Target, a cysteine rich repeat protein from Betaproteobacteria: MKILIYLFLGLGQFVIQTAWANDAACFSIHDPDRKNVCLAMSKKQNSYCYSVKDHDTKNMCLANVMAQQSYCHSIKSHDMKQQCLAQVK

Starting nanobody (VHH): QVQLQESGGGLVQAGGSLRLSCAKSGRNSFSFQMGWFRQAPGKEREFVAAIDLYDRSTNYADSVKGRFTILRDKGMNTAYLQMNSLEPEDTAVYYCAAGYDDDTRLSAFRFWGQGTQVTVSS

The site was a largely helical surface of the target, where hydrophobic Val37, Met41, Met60 and Met80 lay among polar Arg34, Asn64, Asp79, Gln83 and Gln87. All three of the nanobody's CDR loops reached it. Residues are numbered sequentially along each chain, not by an antibody scheme.

All structures and outcomes here were computed, with designs judged by a score for the predicted interface rather than by experiment. Each round mutated the template, the best design up to that point, and was compared with it.

## Round 1: D102N

D102N, in CDR3, left the ranking essentially unchanged, and the template stayed. The binder's Asp102 only grazed the target's Arg34, as did the asparagine. The negative charge apparently contributed little at so marginal a contact.

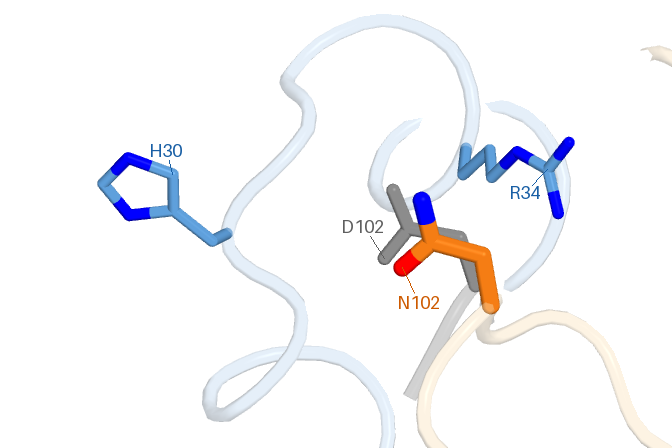
D102N is shown beside the target's His30 and Arg34, with the old side chain gray, the new one orange and target residues blue. Dashes in these pictures mark polar contacts in a single prediction; the text counts only contacts that most of the models share.

## Round 2: N28F

The CDR1 mutation N28F scored level with the template and was not adopted. Asn28 had rested against the target's Asn64 and shared a backbone hydrogen bond with Gln87. Phenylalanine lay against Met41, Lys44 and Val65 instead, so new nonpolar contact may have offset the lost polar one.

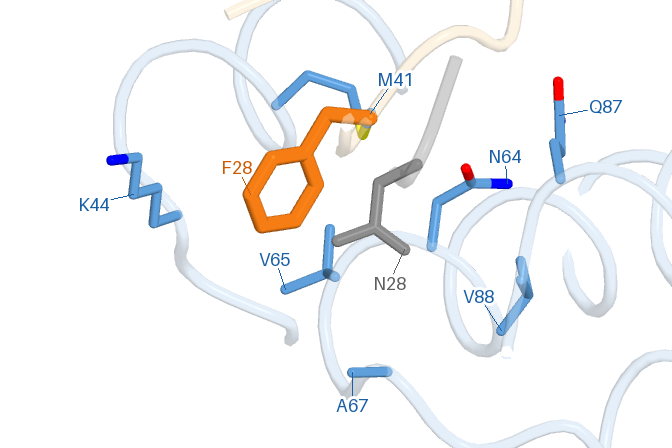
N28F is shown with the target's Met41, Lys44, Asn64, Val65, Ala67, Gln87 and Val88.

## Round 3: F32K

With F32K, predicted affinity decreased sharply, and the mutation was discarded. In CDR1, Phe32 had covered the target's Arg34, Val37 and Thr57, whereas the lysine variant could not be placed reliably. Replacing a ring with a positive charge next to an arginine was probably unfavorable.

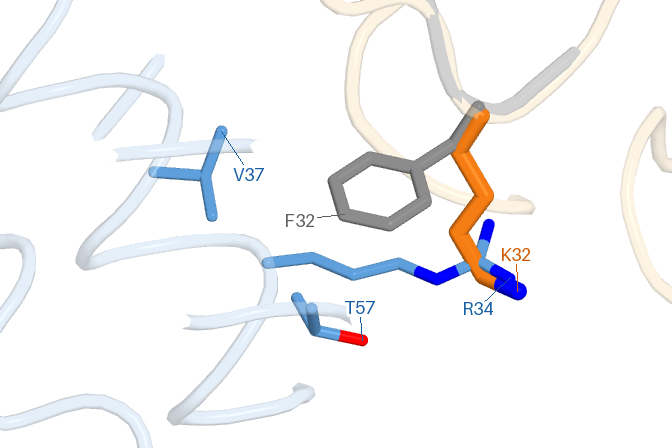
F32K, overlaid on the template's pose, is shown with the target's Arg34, Val37 and Thr57.

## Round 4: F30T

F30T ranked lower and was set aside. Phe30 of CDR1 had sat on the target's hydrophobic Val37 and Met60. The variant's binding mode was uncertain, but threonine was plausibly too short and polar to cover that patch.

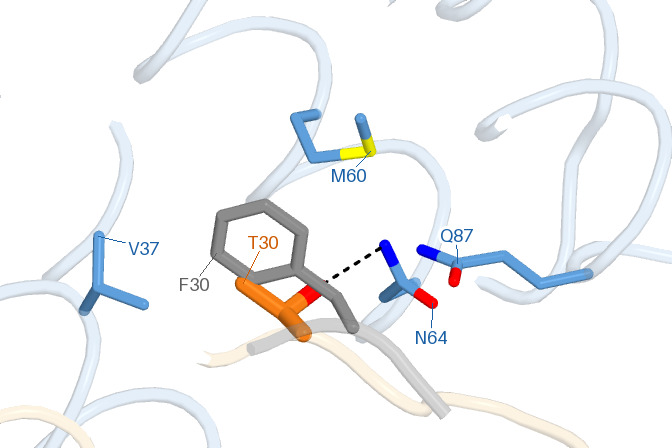
F30T is shown with the target's Val37, Met60, Asn64 and Gln87.

## Round 5: S29N + D101S

S29N + D101S was superior by the score and became the template. In CDR1, Ser29 had hydrogen-bonded to the target's Gln87, while Asn29 simply leaned against it. In CDR3, Ser101 preserved the aspartate's contact with the target's Ile29 and added a hydrogen bond from its backbone to Arg34, against which the binder's Asp102 now settled. A closer fit around Arg34 may have helped, but neither mutation could be credited alone.

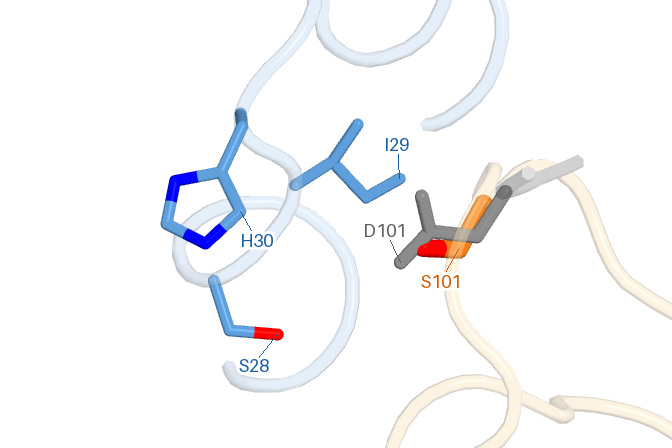
D101S is shown with the target's Ser28, Ile29 and His30.

## Round 6: D102W

D102W ranked far lower and was rejected. Asp102 had been lying against the target's Arg34, and with tryptophan no dependable complex emerged. Since the similarly sized asparagine had been tolerated earlier, bulk was a likelier problem than loss of charge.

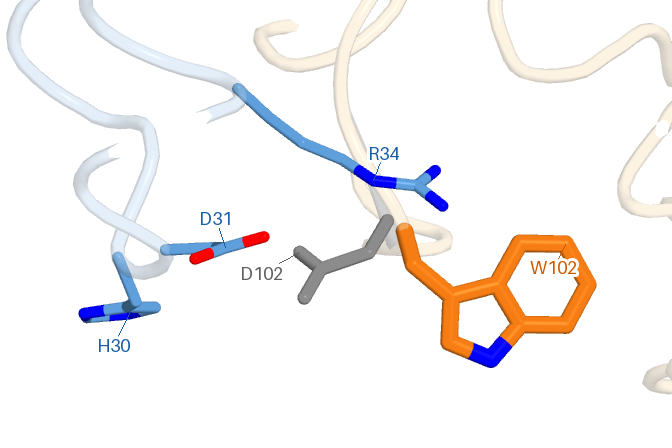
D102W is shown with the target's His30, Asp31 and Arg34.

## Round 7: R110N

R110N made no clear difference to predicted affinity, so arginine remained. This CDR3 residue had touched the target's Asn22, and asparagine hydrogen-bonded to that residue's backbone. Elsewhere, the binder's Tyr54 gained contact with the target's Met60. A long, charged side chain seemed dispensable at 110.

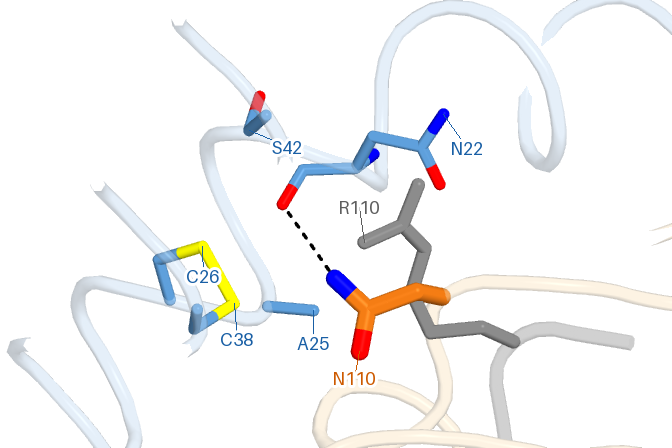
R110N is shown with the target's Asn22, Ala25, Cys26, Cys38 and Ser42.

## Round 8: N29H

N29H proved inferior by the score and was dropped. Histidine retained the asparagine's contact with the target's Gln87 and added a hydrogen bond to it. However, the binder's Arg27, Asn28 and Tyr100 lost touch with the target's Lys89, Asn64 and Val37, respectively. Accommodating the ring may have cost more than the new bond returned.

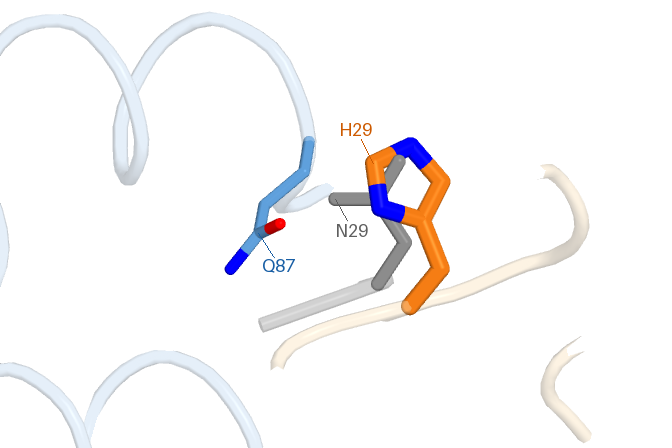
N29H is shown with the target's Gln87.

## Round 9: R27Y

Predicted affinity increased with R27Y, which was carried forward. Both the old and new CDR1 side chains lay against the target's Lys89, but tyrosine offered a flat surface for the lysine's aliphatic stem without a repelling charge, a plausible advantage. The binder's framework also engaged, with Arg72 forming a salt bridge to the target's Asp79 and Asn77 meeting Gln87.

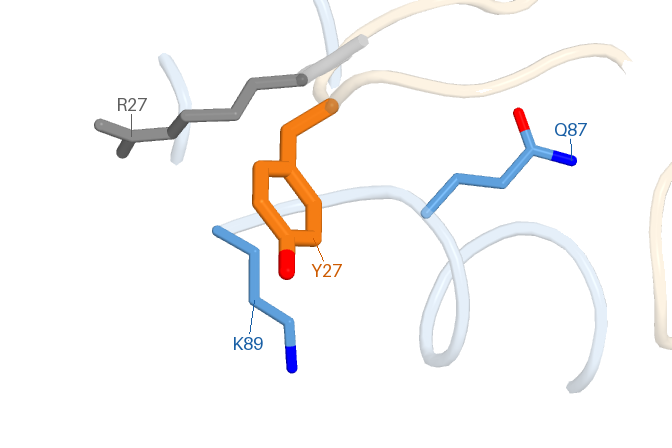
R27Y is shown with the target's Gln87 and Lys89.

## Round 10: N28P + S101D

The pair N28P + S101D ranked below the template and went no further. Asn28 had by now been touching the target's Asn64 and Ala67 and hydrogen-bonding to the backbones of Gln87 and Lys89. Proline touched Met41 and Asn64 but made neither bond, and the binder's Asn29 and Phe30 lost their backbone bonds to Asn64, although Tyr27 gained some contact.

Asp101 reproduced the serine's interactions with the target's Ile29 and Arg34. Suspicion therefore fell on proline, which lacks a backbone NH, though the two effects were not separated.

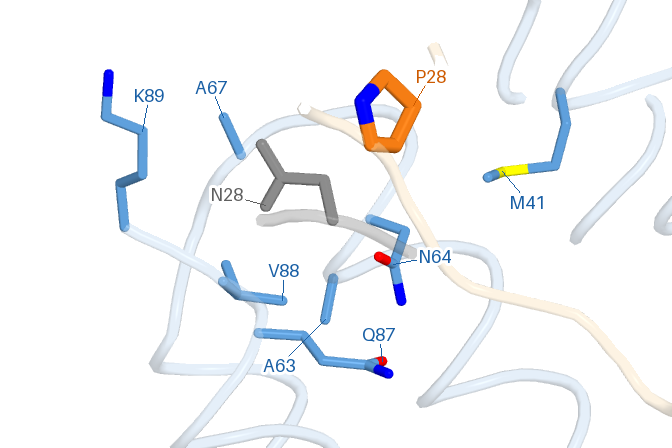
N28P is shown with the target's Met41, Ala63, Asn64, Ala67, Gln87, Val88 and Lys89.

## Round 11: N28T

N28T was markedly inferior by the score, and asparagine stayed. Threonine held on to the target's Asn64 and the backbone bond with Gln87, but gave up Ala67 and Lys89. The binder's Asn29 and Phe30 again lost their bonds to Asn64, and its Tyr54 lost one to the target's Asp54. Asn28 seemed to organize CDR1 in this template, through a network that had been less developed when phenylalanine was tolerated.

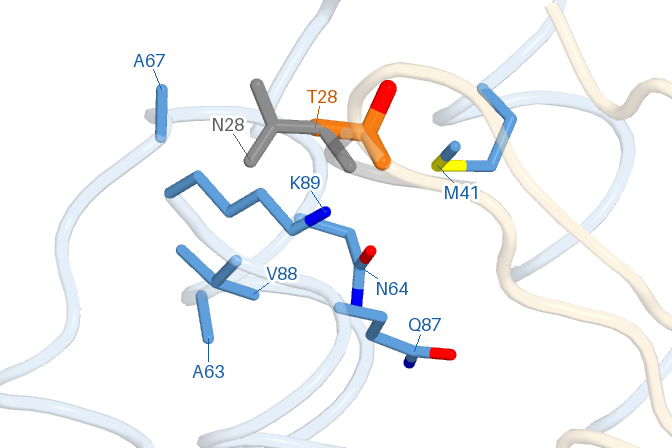
N28T is shown with the target's Met41, Ala63, Asn64, Ala67, Gln87, Val88 and Lys89.

## Round 12: R110K

R110K ranked about even with the template, which was retained. Where arginine had touched the target's Asn22, lysine hydrogen-bonded to the Asn22 backbone and to Ser42. Meanwhile, the salt bridge from the binder's Arg72 to the target's Asp79 disappeared. As in round 7, a different polar residue served about equally well.

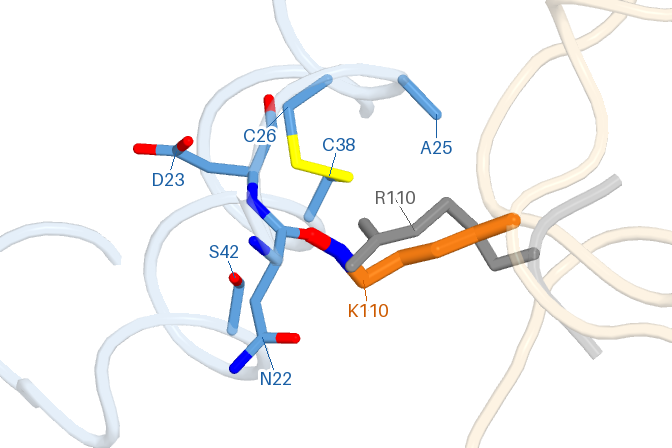
R110K is shown with the target's Asn22, Asp23, Ala25, Cys26, Cys38 and Ser42.

## Round 13: L53D

L53D, in CDR2, brought a large increase in predicted affinity and gave the next template. Leucine had hardly reached the target's Gln83, whereas aspartate hydrogen-bonded to it. The framework's Lys74 formed a salt bridge with the target's Asp79, replacing that of Arg72, and also contacted Gln83 and made a backbone hydrogen bond to Gln87. The binder's Tyr54 lost a bond to the target's Thr57.

A carboxylate suits the glutamine's amide better than a hydrocarbon does, and the recruitment of Lys74 probably added to the gain.

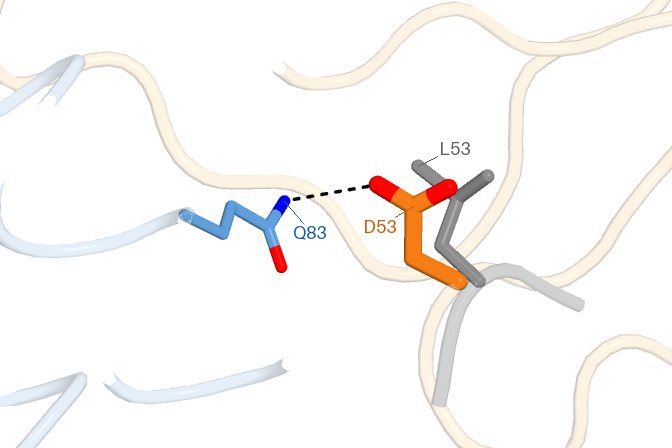
L53D is shown with the target's Gln83.

## Round 14: S101V

S101V fell far down the ranking and was not kept. Valine touched the target's Ile29 just as serine had, so the local contact did not explain the drop. The binder's Asp55 gained a salt bridge to the target's Arg34, but Phe30 left Gln83 and Lys74 lost its bonds to Asp79 and Gln87. The β-branched side chain may have altered CDR3 enough to shift the whole nanobody.

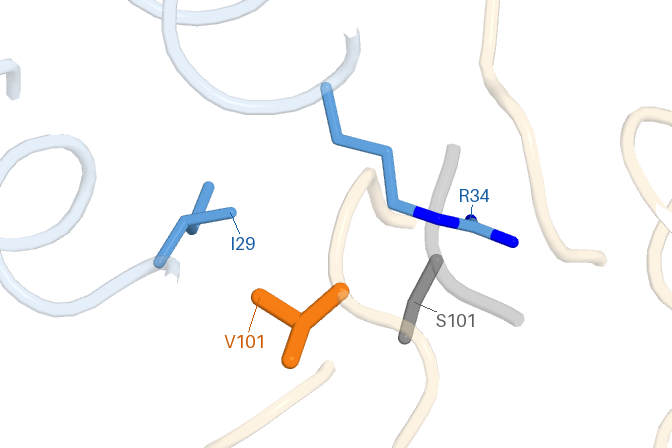
S101V is shown with the target's Ile29 and Arg34.

## Round 15: Y27V

Y27V decreased predicted affinity steeply, so tyrosine was retained. Its ring had spanned the target's Gln87 and Lys89, while valine made no lasting contact. The binder's Asn28 lost its bond to Lys89, and Lys74 and Asn77 both parted from Gln87, with only a new Arg110 bond to the target's Asn22 in return. Position 27 appeared to need reach, which arginine and tyrosine both had.

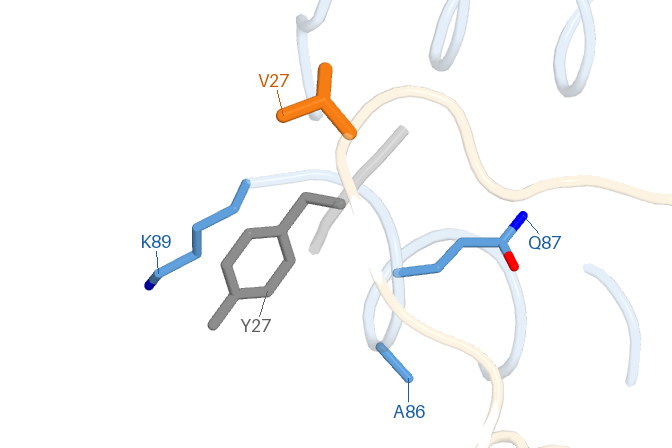
Y27V is shown with the target's Ala86, Gln87 and Lys89.

## Round 16: F32L

The F32L variant was inferior by the score and was passed over. Leucine maintained contact with the target's Arg34 and Val37 but missed Thr57. The binder's Phe30 exchanged Gln83 for Met41 and Cys61, while Tyr27 left Gln87 and Asn28 lost its bond to Lys89. Together with round 3, this suggested that hydrophobicity helped at position 32 but that the broad ring fitted best.

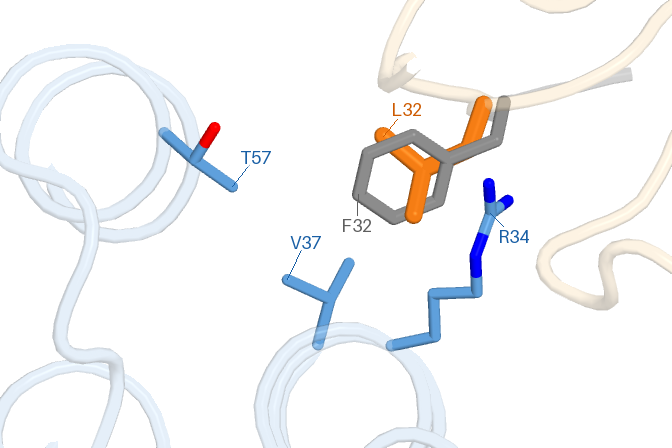
F32L is shown with the target's Arg34, Val37 and Thr57.

## Round 17: Y54V + R110L

Y54V + R110L ranked lower, leaving the template unchanged. In CDR2, Tyr54 had hydrogen-bonded to the target's Asp54 and rested on Met80, but valine merely brushed Arg34. Arg110 had bonded to the target's Asn22 backbone and touched Ala25 and Cys38, of which leucine kept only Ala25. The binder's Tyr27 and Lys74 also lost interactions with the target's Gln87, and Lys74 its bridge to Asp79. Both mutations removed hydrogen-bonding groups, and either could have been responsible.

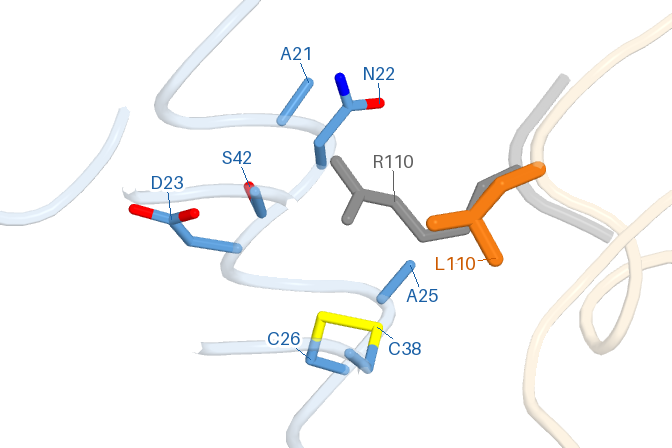
R110L is shown with the target's Ala21, Asn22, Asp23, Ala25, Cys26, Cys38 and Ser42.

## The final design

The best design came from round 13 and carried R27Y + S29N + L53D + D101S. It ranked far higher than the starting nanobody, and its interface was predicted with confidence.

Final sequence: QVQLQESGGGLVQAGGSLRLSCAKSGYNNFSFQMGWFRQAPGKEREFVAAIDDYDRSTNYADSVKGRFTILRDKGMNTAYLQMNSLEPEDTAVYYCAAGYSDDTRLSAFRFWGQGTQVTVSS

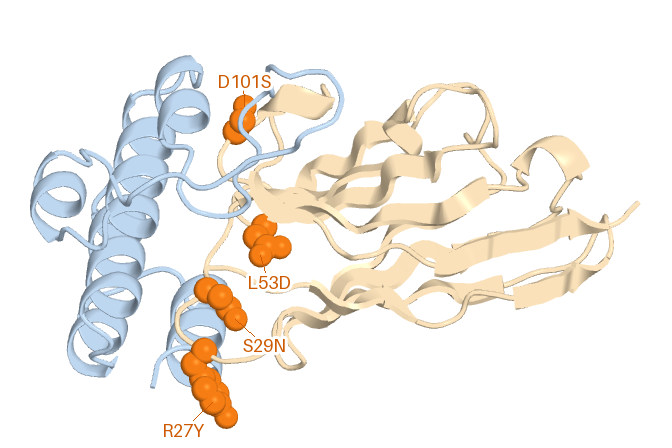
The final complex is shown with the target pale blue, the binder pale orange and the side chains that differ from the start as orange spheres.

## What the predictions favored

The predictions favored aromatic side chains in CDR1: Phe30 over the target's Val37 and Met60, Phe32 across Arg34, Val37 and Thr57, and Tyr27 along Gln87 and Lys89. Among them, the binder's Asn28 and the backbone of positions 29 and 30 supplied hydrogen bonds to the target's Asn64, Gln87 and Lys89. Tyr100, never mutated, covered the target's Val37, Cys38 and Met41.

CDR2 and the framework met the target's polar groups with complementary ones. Aspartate at 53, facing Gln83, gave the largest predicted gain. Around it, the binder's Asp52 paired with Arg34, Arg56 and Lys74 paired with Asp79, and Tyr54 reached the target's Asp54 and Met80. In CDR3, small polar residues suited 101 and 102, while 110 accepted arginine, lysine or asparagine.

The predictions disfavored shrinking the CDR1 aromatics, a positive charge at 32, threonine at 28, histidine at 29, valine at 101 and tryptophan at 102. Proline at 28, valine at 54 and leucine at 110 were suspect only as members of pairs. An added hydrogen bond did not by itself raise the ranking, and the favored mutations were those accompanied by new contacts elsewhere with the CDR1 network intact.